Swapping side chains on a nanobody against a UPF0033 domain

A tryptophan, the only one in its chain, sits on a strand at the site where a nanobody is modelled to meet a UPF0033 domain-containing protein from Gammaproteobacteria. Nearby, hydrophobic and charged side chains share a surface made of strands, loops and a little helix. Nothing here has been tested at the bench: the structures and all changes in binding are computed predictions.

Target sequence: MEILDLRNLHCPMPILKTKQALQKMNEGEEITVVTTDPHSEIDFKAFLGKTSNQLMKFWVKDGEYFFIIKKING

Starting nanobody: QVQLQESGGGLVQAGGSLRLSCAASGSISGIIRMGWYRQAPGKEREFVAGIIGDDYTRYADSVKGRFTISRDNAKNTVYLQMNSLKPEDTAVYYCAVSRLPDLPGRPDPGFPYKYWGQGTQVTVSS

Predicted structure:
């Protein structure tokens, strides 16, 4: 269970860093990503919708956006 | 710094139950993951159960269906309810937490700080 801290990064860096991390992961592995960009929910859902990877959970706390993503080989 | 205090270990007959607790104190803002690991004599430490955020849980296959992790956010405490205990569950159980650093905004991904408790012995007799 890996955690990727992408707070204070601006578009497109959170998506690019997440894509890079997912490329190194095996099927079924999960990663937790933390961002502060207010468009993150829309951007991450759009990004993941173009892949086989699955958003397992999303929440917001104190201006921070949290995504749990499961690697699924397409 | 985060301080972790485990409790609830002990000796129990096979088939019995124990509940472990781990209270976190100190710099607890930014804790994102809390969990339990165990180490039996002569073996490497292994993951048992984890909780991310408030309620996203994961279990090792060897304990799934028998152990339940939960947390009380008001007390910054994580619990491990261990049911249907087997002699193979005998180990020192360690609480661990992952904390995000206070200084975000790096161009590269950051790494969380990891903190460990002192461990509590669980012994399951046949």
């Amino acid at each position: 269970m890996e955690i990727l801290d992408l707070r204070n990064l601006h578009c497109p860096m959170p998506i690019l860093k997440t894509k890079q991390a997912l490329q190194k992961m095996n099927e079924g592995e999960e990663i937790t990503v933390v961002t502060t960009d207010p468009h993150s929910e829309i951007d991450f859902k759009a990004f993941l919708g173009k892949t086989s990877n699955q958003l397992m959970k999303f929440w917001v706390k104190d201006g921070e956006y949290f995504f749990i993503i499961k690697k699924i080989n397409g | 710094q985060v301080q972790l205090q485990e409790s609830g270990g002990g000796l129990v007959q096979a088939g019995g139950s124990l509940r472990l607790s781990c209270a976190a104190s100190g710099s607890i803002s930014g804790i994102i993951r809390m969990g339990w690991y165990r180490q039996a004599p002569g073996k490497e430490r292994e993951f048992v159960a984890g909780i991310i955020g408030d309620d996203y849980t994961r279990y090792a296959d060897s304990v799934k269906g028998r152990f339940t992790i939960s947390r009380d956010n008001a007390k910054n405490t994580v619990y491990l309810q261990m049911n249907s205990l087997k002699p193979e569950d005998t180990a020192v159980y360690y609480c661990a937490v992952s904390r995000l650093p206070d200084l975000p905004g790096r161009p590269d991904p950051g790494f969380p700080y990891k903190y460990w408790g002192q461990g509590t012995q669980v012994t399951v007799s046949s």

Residues are numbered sequentially along each chain, without an antibody numbering scheme. At the start, the nanobody's CDR1 lies against target M1, I3 and F66. CDR2 covers target I68 and the charged E30 and K57, close to the tryptophan, W59. CDR3 runs along the target from I3 to N8 and reaches K17 in a helix. Every swap is in the nanobody, and each variant is built on and compared with the incumbent, the best design so far.

R33M, in CDR1, is predicted to improve binding. The arginine hydrogen bonds to the backbone of target M1 and rests on I3, whereas the methionine simply packs against M1. A flexible, uncharged side chain may suit these greasy neighbours better, since it avoids the cost of stripping water from a charge. This variant becomes the incumbent.

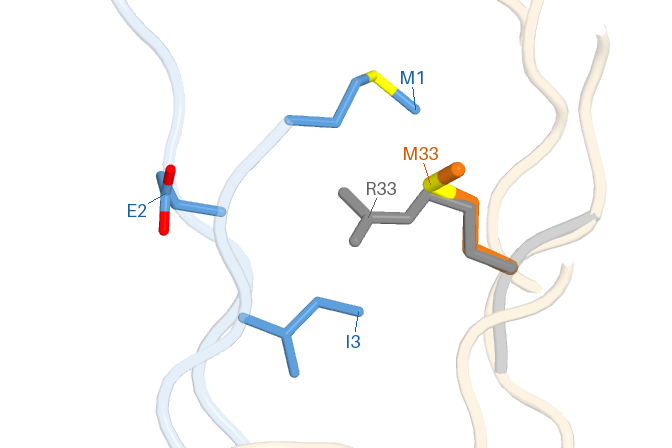
R33M beside target M1, E2 and I3, with the old side chain gray, the new one orange and target residues blue. These views use one predicted model apiece and draw its polar contacts as dashes; the discussion ignores those that don't recur across predictions.

With G53I+L103S, the modelled interaction gets weaker. In CDR2, the glycine only grazes target W59, while isoleucine lies against W59 and F66, and the nanobody's I52 also meets W59. In CDR3, serine gives up the leucine's faint touch on target R7. The added packing brings no net benefit, but either swap could be responsible, and neither is kept.

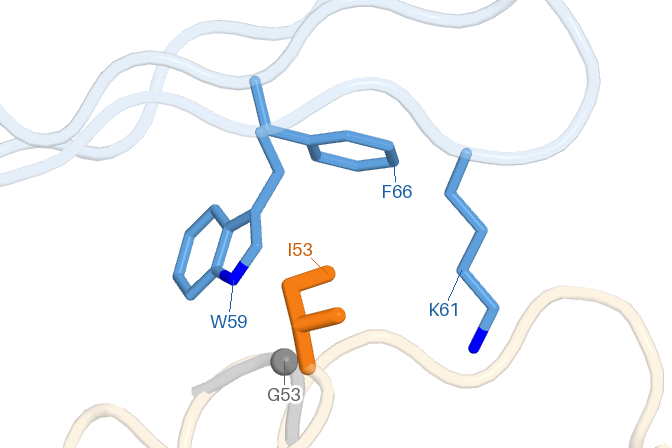
G53I with target W59, K61 and F66.

D55L+Y56V is predicted to impair binding severely. In the incumbent's CDR2, D55 forms a salt bridge with target K57, and Y56 hydrogen bonds to target E30 while packing on E30, M56, K57 and I68. Leucine and valine can supply neither polar interaction, and valine is far smaller than tyrosine. The variant has no reliable placement on the target, so its contacts are unknown.

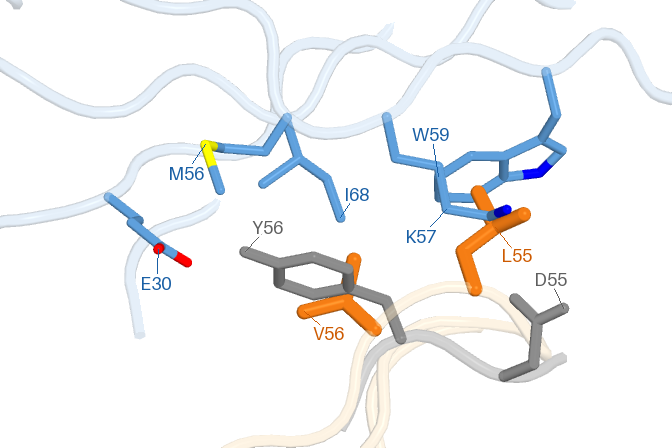
D55L+Y56V laid onto the incumbent's pose, near target E30, M56, K57, W59 and I68.

Y56I on its own is predicted to weaken binding. Isoleucine stays on target K57 and I68 and picks up W59, but it loses E30 and M56. The nanobody's D55 also lets go of target K57, while its D54 pairs with target K61. That new salt bridge evidently does not make up for the tyrosine's reach and hydrogen bond.

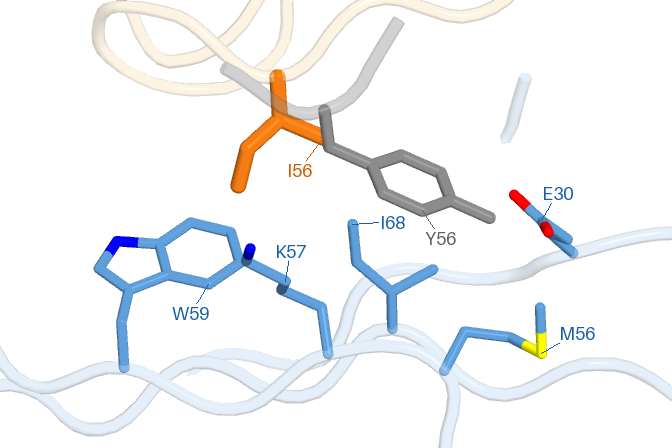
Y56I among target E30, M56, K57, W59 and I68.

After P101N, in CDR3, the modelled interaction gets much weaker, and no dependable pose emerges. The proline's contact is a hydrogen bond from its backbone to target R7. Asparagine has the same backbone carbonyl, so the loss may have more to do with shape: proline's ring restricts the backbone and could hold that carbonyl in position.

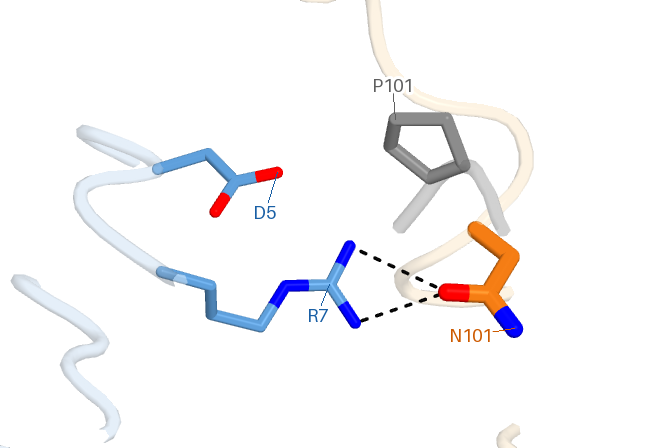
P101N near target D5 and R7.

R58K+R106F leaves predicted binding about where it was. In CDR2, lysine reproduces the arginine's packing on target M1 and E30 and its salt bridge with E30, suggesting that either positive side chain can serve. At CDR3 position 106, neither arginine nor phenylalanine holds a steady contact in this background. The incumbent stays.

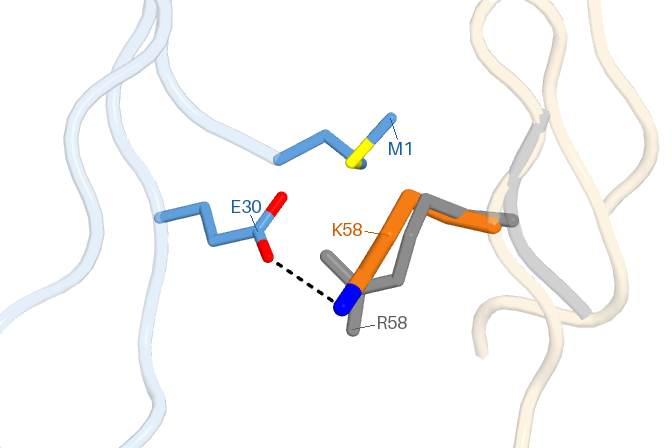
R58K next to target M1 and E30.

F111V, in CDR3, makes no clear difference to the modelled interaction. The phenylalanine only brushes target I3, L4 and D5, and valine has no lasting contact. A large aromatic residue can sit beside an interface while apparently contributing little to it. The swap is not adopted.

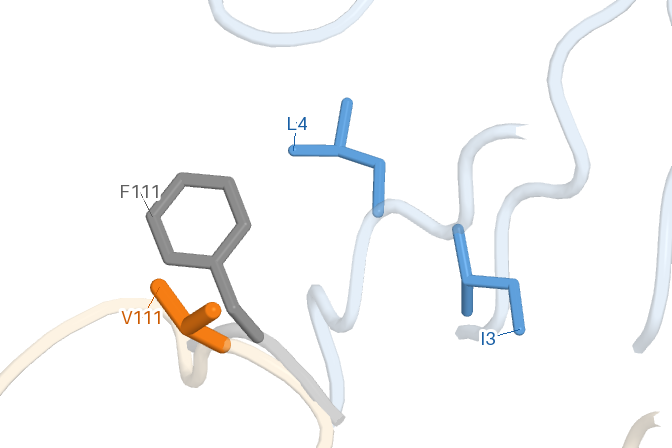
F111V beside target I3 and L4.

For I52L+F111R, predicted binding is again essentially unchanged. Leucine in CDR2 keeps the isoleucine's packing on target M1 and I68 and adds I3, as befits a side chain of the same size and character. Arginine at 111, like valine before it, finds no steady partner. Neither swap goes forward.

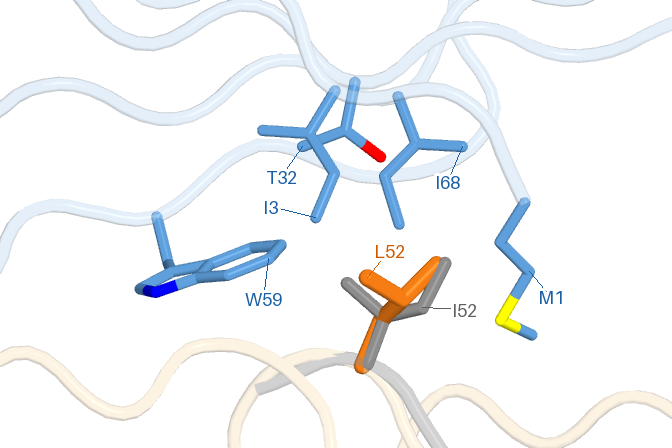
I52L with target M1, I3, T32, W59 and I68.

I32W, in CDR1, is predicted to impair binding. The isoleucine sits on target I3 and F66, whereas tryptophan leaves F66 and spreads over target M1, E2, I3 and T32. The nanobody's I52 gains target W59 and its L100 gains I3 and F66, but its Y56 comes off K57 and its P109 off L6 and K17. The bulky ring seems to disturb the fit well beyond its own position.

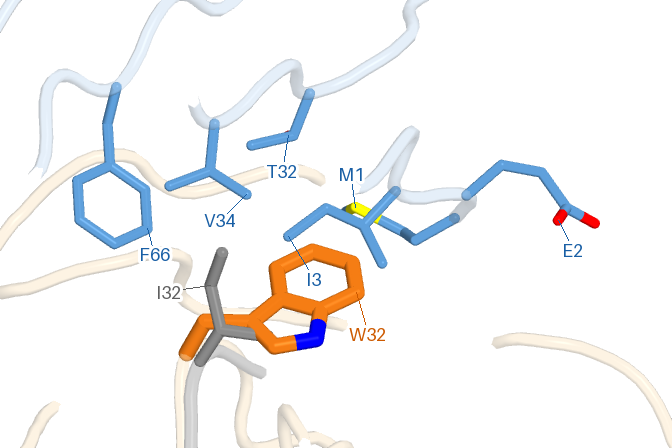
I32W amid target M1, E2, I3, T32, V34 and F66.

With I32F, the modelled interaction also gets weaker. Phenylalanine retains target I3 and F66 and adds T32 and W59, and the nanobody's L100 gains I3. Yet its P109 again parts from target K17. Both aromatic swaps thus gain packing locally and lose it in CDR3, which suggests that the compact isoleucine lets the whole nanobody seat better.

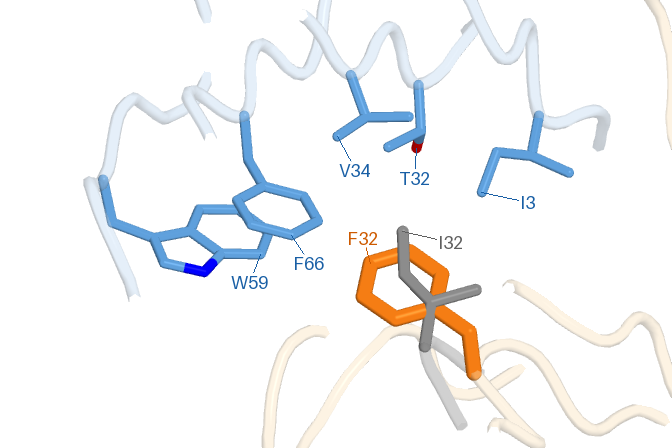
I32F with target I3, T32, V34, W59 and F66.

L100N is predicted to weaken binding sharply. This CDR3 leucine lies against target D5, R7 and V34, where it can cover the valine and the carbon portions of the charged side chains. Asparagine is similar in size but polar, and probably cannot replace that hydrophobic contact. The variant cannot be placed on the target with any confidence.

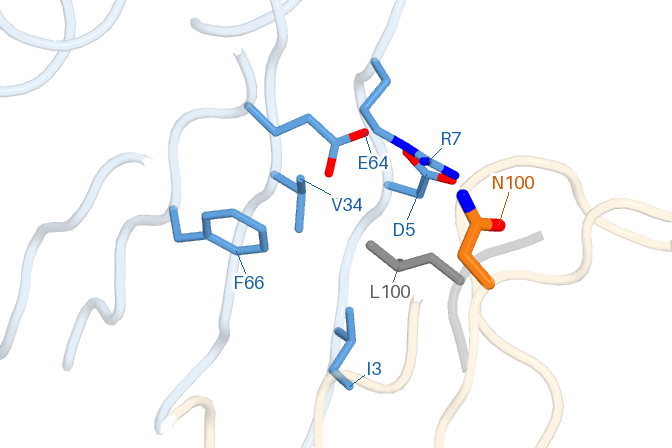
L100N laid onto the incumbent's pose, near target I3, D5, R7, V34, E64 and F66.

G53W makes the modelled interaction far weaker. Where glycine scarcely reaches target W59, tryptophan packs on W59, K61 and F66. The nanobody's M33 and S98 gain target I3 and its I52 gains W59, but its P109 loses L6 and K17. The space beside the target's tryptophan may be fillable only by displacing other parts of the nanobody, or the CDR2 turn may need glycine's backbone freedom.

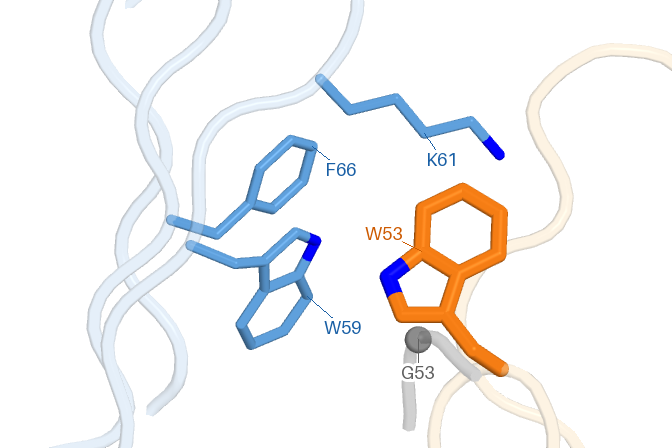
G53W against target W59, K61 and F66.

P101F is predicted to impair binding heavily. As with asparagine here, there is no trustworthy pose in which to look for the backbone hydrogen bond to target R7. A polar and an aromatic replacement now fare alike, supporting the idea that proline matters for the shape it gives CDR3.

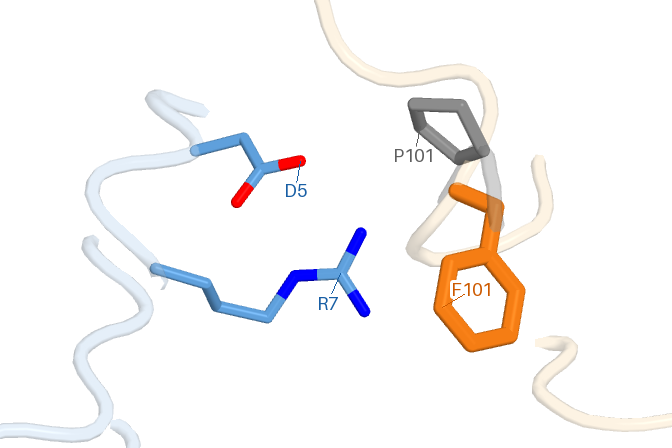
P101F laid onto the incumbent's pose, beside target D5 and R7.

With M33L+G53I, the modelled interaction gets much weaker. Leucine in CDR1 keeps the methionine's contact with target M1 and adds I3, while isoleucine in CDR2 packs on W59. These contacts do not explain so large a drop. Every variant that replaces G53 has fared worse, but leucine's share of this loss cannot be separated out.

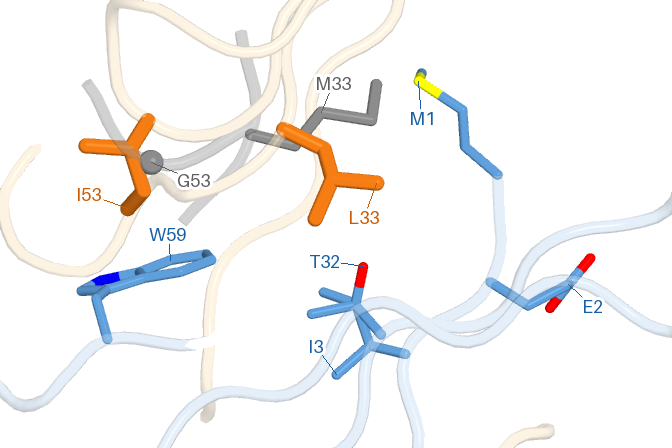
M33L+G53I with target M1, E2, I3, T32 and W59.

P101L+F111W is predicted to weaken binding greatly. Neither new CDR3 side chain holds a steady contact, and the nanobody shifts on the target. The backbone hydrogen bond to target R7 passes from position 101 to L100, which gains F66 but leaves D5. The nanobody's M33 gains target I3, and its P109 loses L6 and K17. Earlier variants make the missing proline the likelier cause, though the tryptophan is not tested alone.

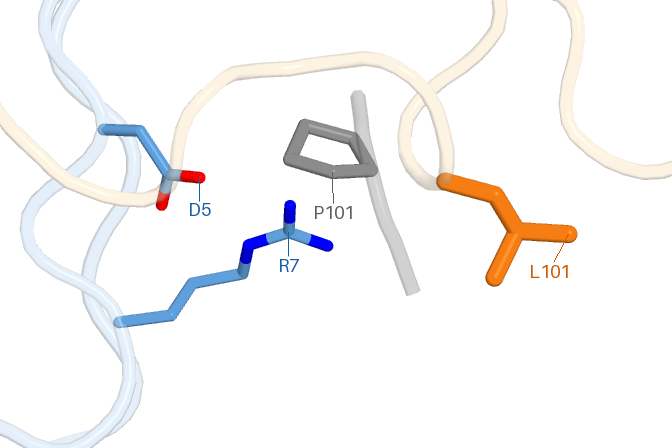
P101L near target D5 and R7.

Y56F is predicted to weaken binding. Phenylalanine preserves the tyrosine's packing on target M56, K57 and I68, but both the hydrogen bond and the packing with E30 disappear. Since the two side chains differ only by a hydroxyl, this is good evidence that the link to the target's glutamate matters.

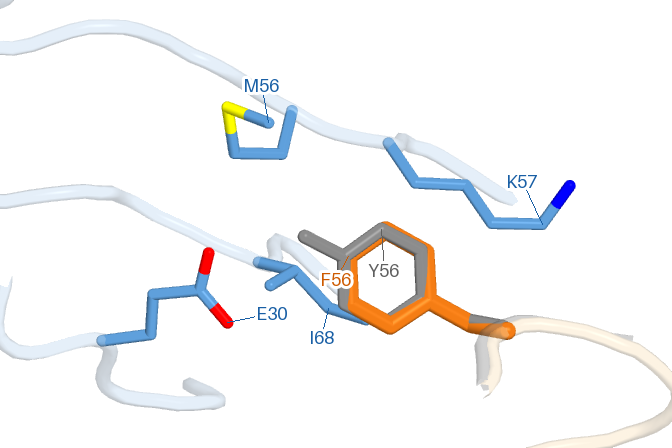
Y56F with target E30, M56, K57 and I68.

With D108L+P112Y, both in CDR3, the modelled interaction gets stronger. Tyrosine keeps the proline's packing on target I3 and adds a hydrogen bond to E2. Leucine has no steady contact where aspartate skimmed target L9 and K17. The nanobody's R106 now packs on target D5 and hydrogen bonds to the backbone of D5 and R7, although its P109 loses L6. The new hydrogen bonds plausibly explain the gain, but neither swap can claim it alone. Both are carried into the new incumbent.

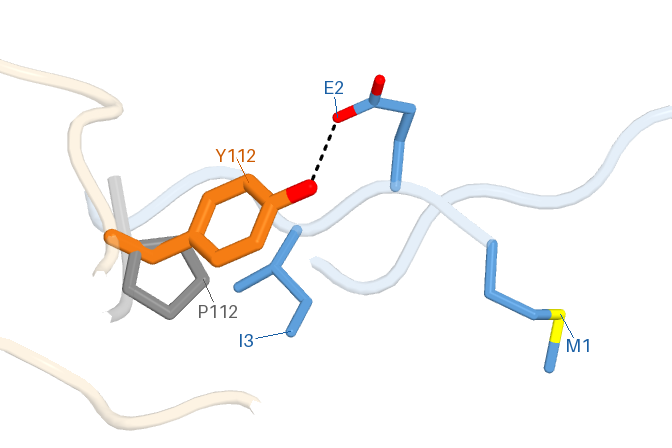
P112Y beside target M1, E2 and I3.

I52F is predicted to impair binding markedly. Phenylalanine touches target M1 and I68 just as isoleucine does, but the nanobody's M33 loses target M1, its L103 loses R7, and its R106 loses the hydrogen bond to the D5 backbone. Leucine was tolerated here in an earlier pair of swaps, so the trouble is probably the size and rigidity of the ring.

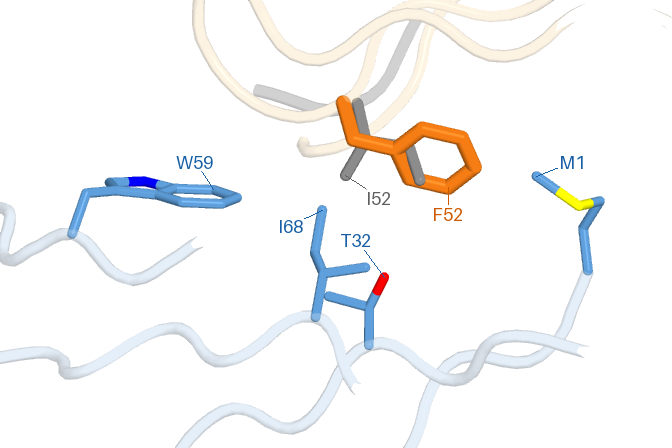
I52F among target M1, T32, W59 and I68.

Y56N+G110K makes the modelled interaction far weaker. Asparagine keeps target K57 and I68 but loses E30 and M56. In CDR3, lysine loses the glycine's backbone-to-backbone hydrogen bond with target D5. The nanobody's R106 also drops its packing and backbone bond with D5, and its P104 replaces L103 against target R7. Two separate anchors are disturbed at once, so the damage cannot be divided between them.

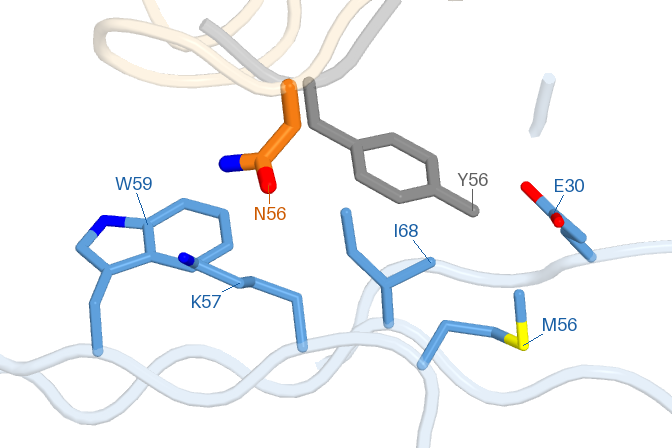
Y56N with target E30, M56, K57, W59 and I68.

The best design overall carries R33M+D108L+P112Y and is predicted to bind far more strongly than the starting nanobody, though its modelled interface is only moderately certain. In that model, the nanobody's M33 lies on target M1 and I3, framework F47 also meets M1, and P109 rests on L9 and K17. Its R106 forms a salt bridge with target D5, while sitting close to the like charge of R7.

Final nanobody: QVQLQESGGGLVQAGGSLRLSCAASGSISGIIMMGWYRQAPGKEREFVAGIIGDDYTRYADSVKGRFTISRDNAKNTVYLQMNSLKPEDTAVYYCAVSRLPDLPGRPLPGFYYKYWGQGTQVTVSS

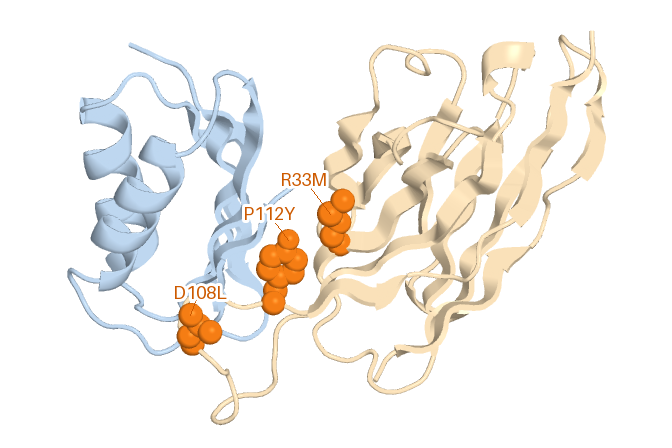
The whole final complex, with the target pale blue, the nanobody pale orange and the side chains that differ from the start as orange spheres.

Over the target's hydrophobic M1, I3, F66 and I68, the predictions favor nonpolar side chains of modest size: isoleucine at nanobody position 32, methionine at 33, and isoleucine or leucine at 52. Around target E30 and K57, they favor tyrosine at 56, for both its ring and its hydroxyl, and a positive charge at 58. They are consistent with keeping aspartate at 55, which is never changed alone. Along target D5 and R7, they favor leucine at 100, proline at 101 and, less certainly, glycine at 110. Tyrosine at 112, reaching target E2, is favored together with leucine at 108, a pairing that brings arginine 106 onto the target, while position 111 appears tolerant.

The predictions argue against aromatic rings at 32 and 52, a polar residue such as asparagine at 100, and replacing Y56 or P101. They also favor leaving glycine at 53, however inviting target W59 looks, because extra packing in one place repeatedly comes with lost contacts in another.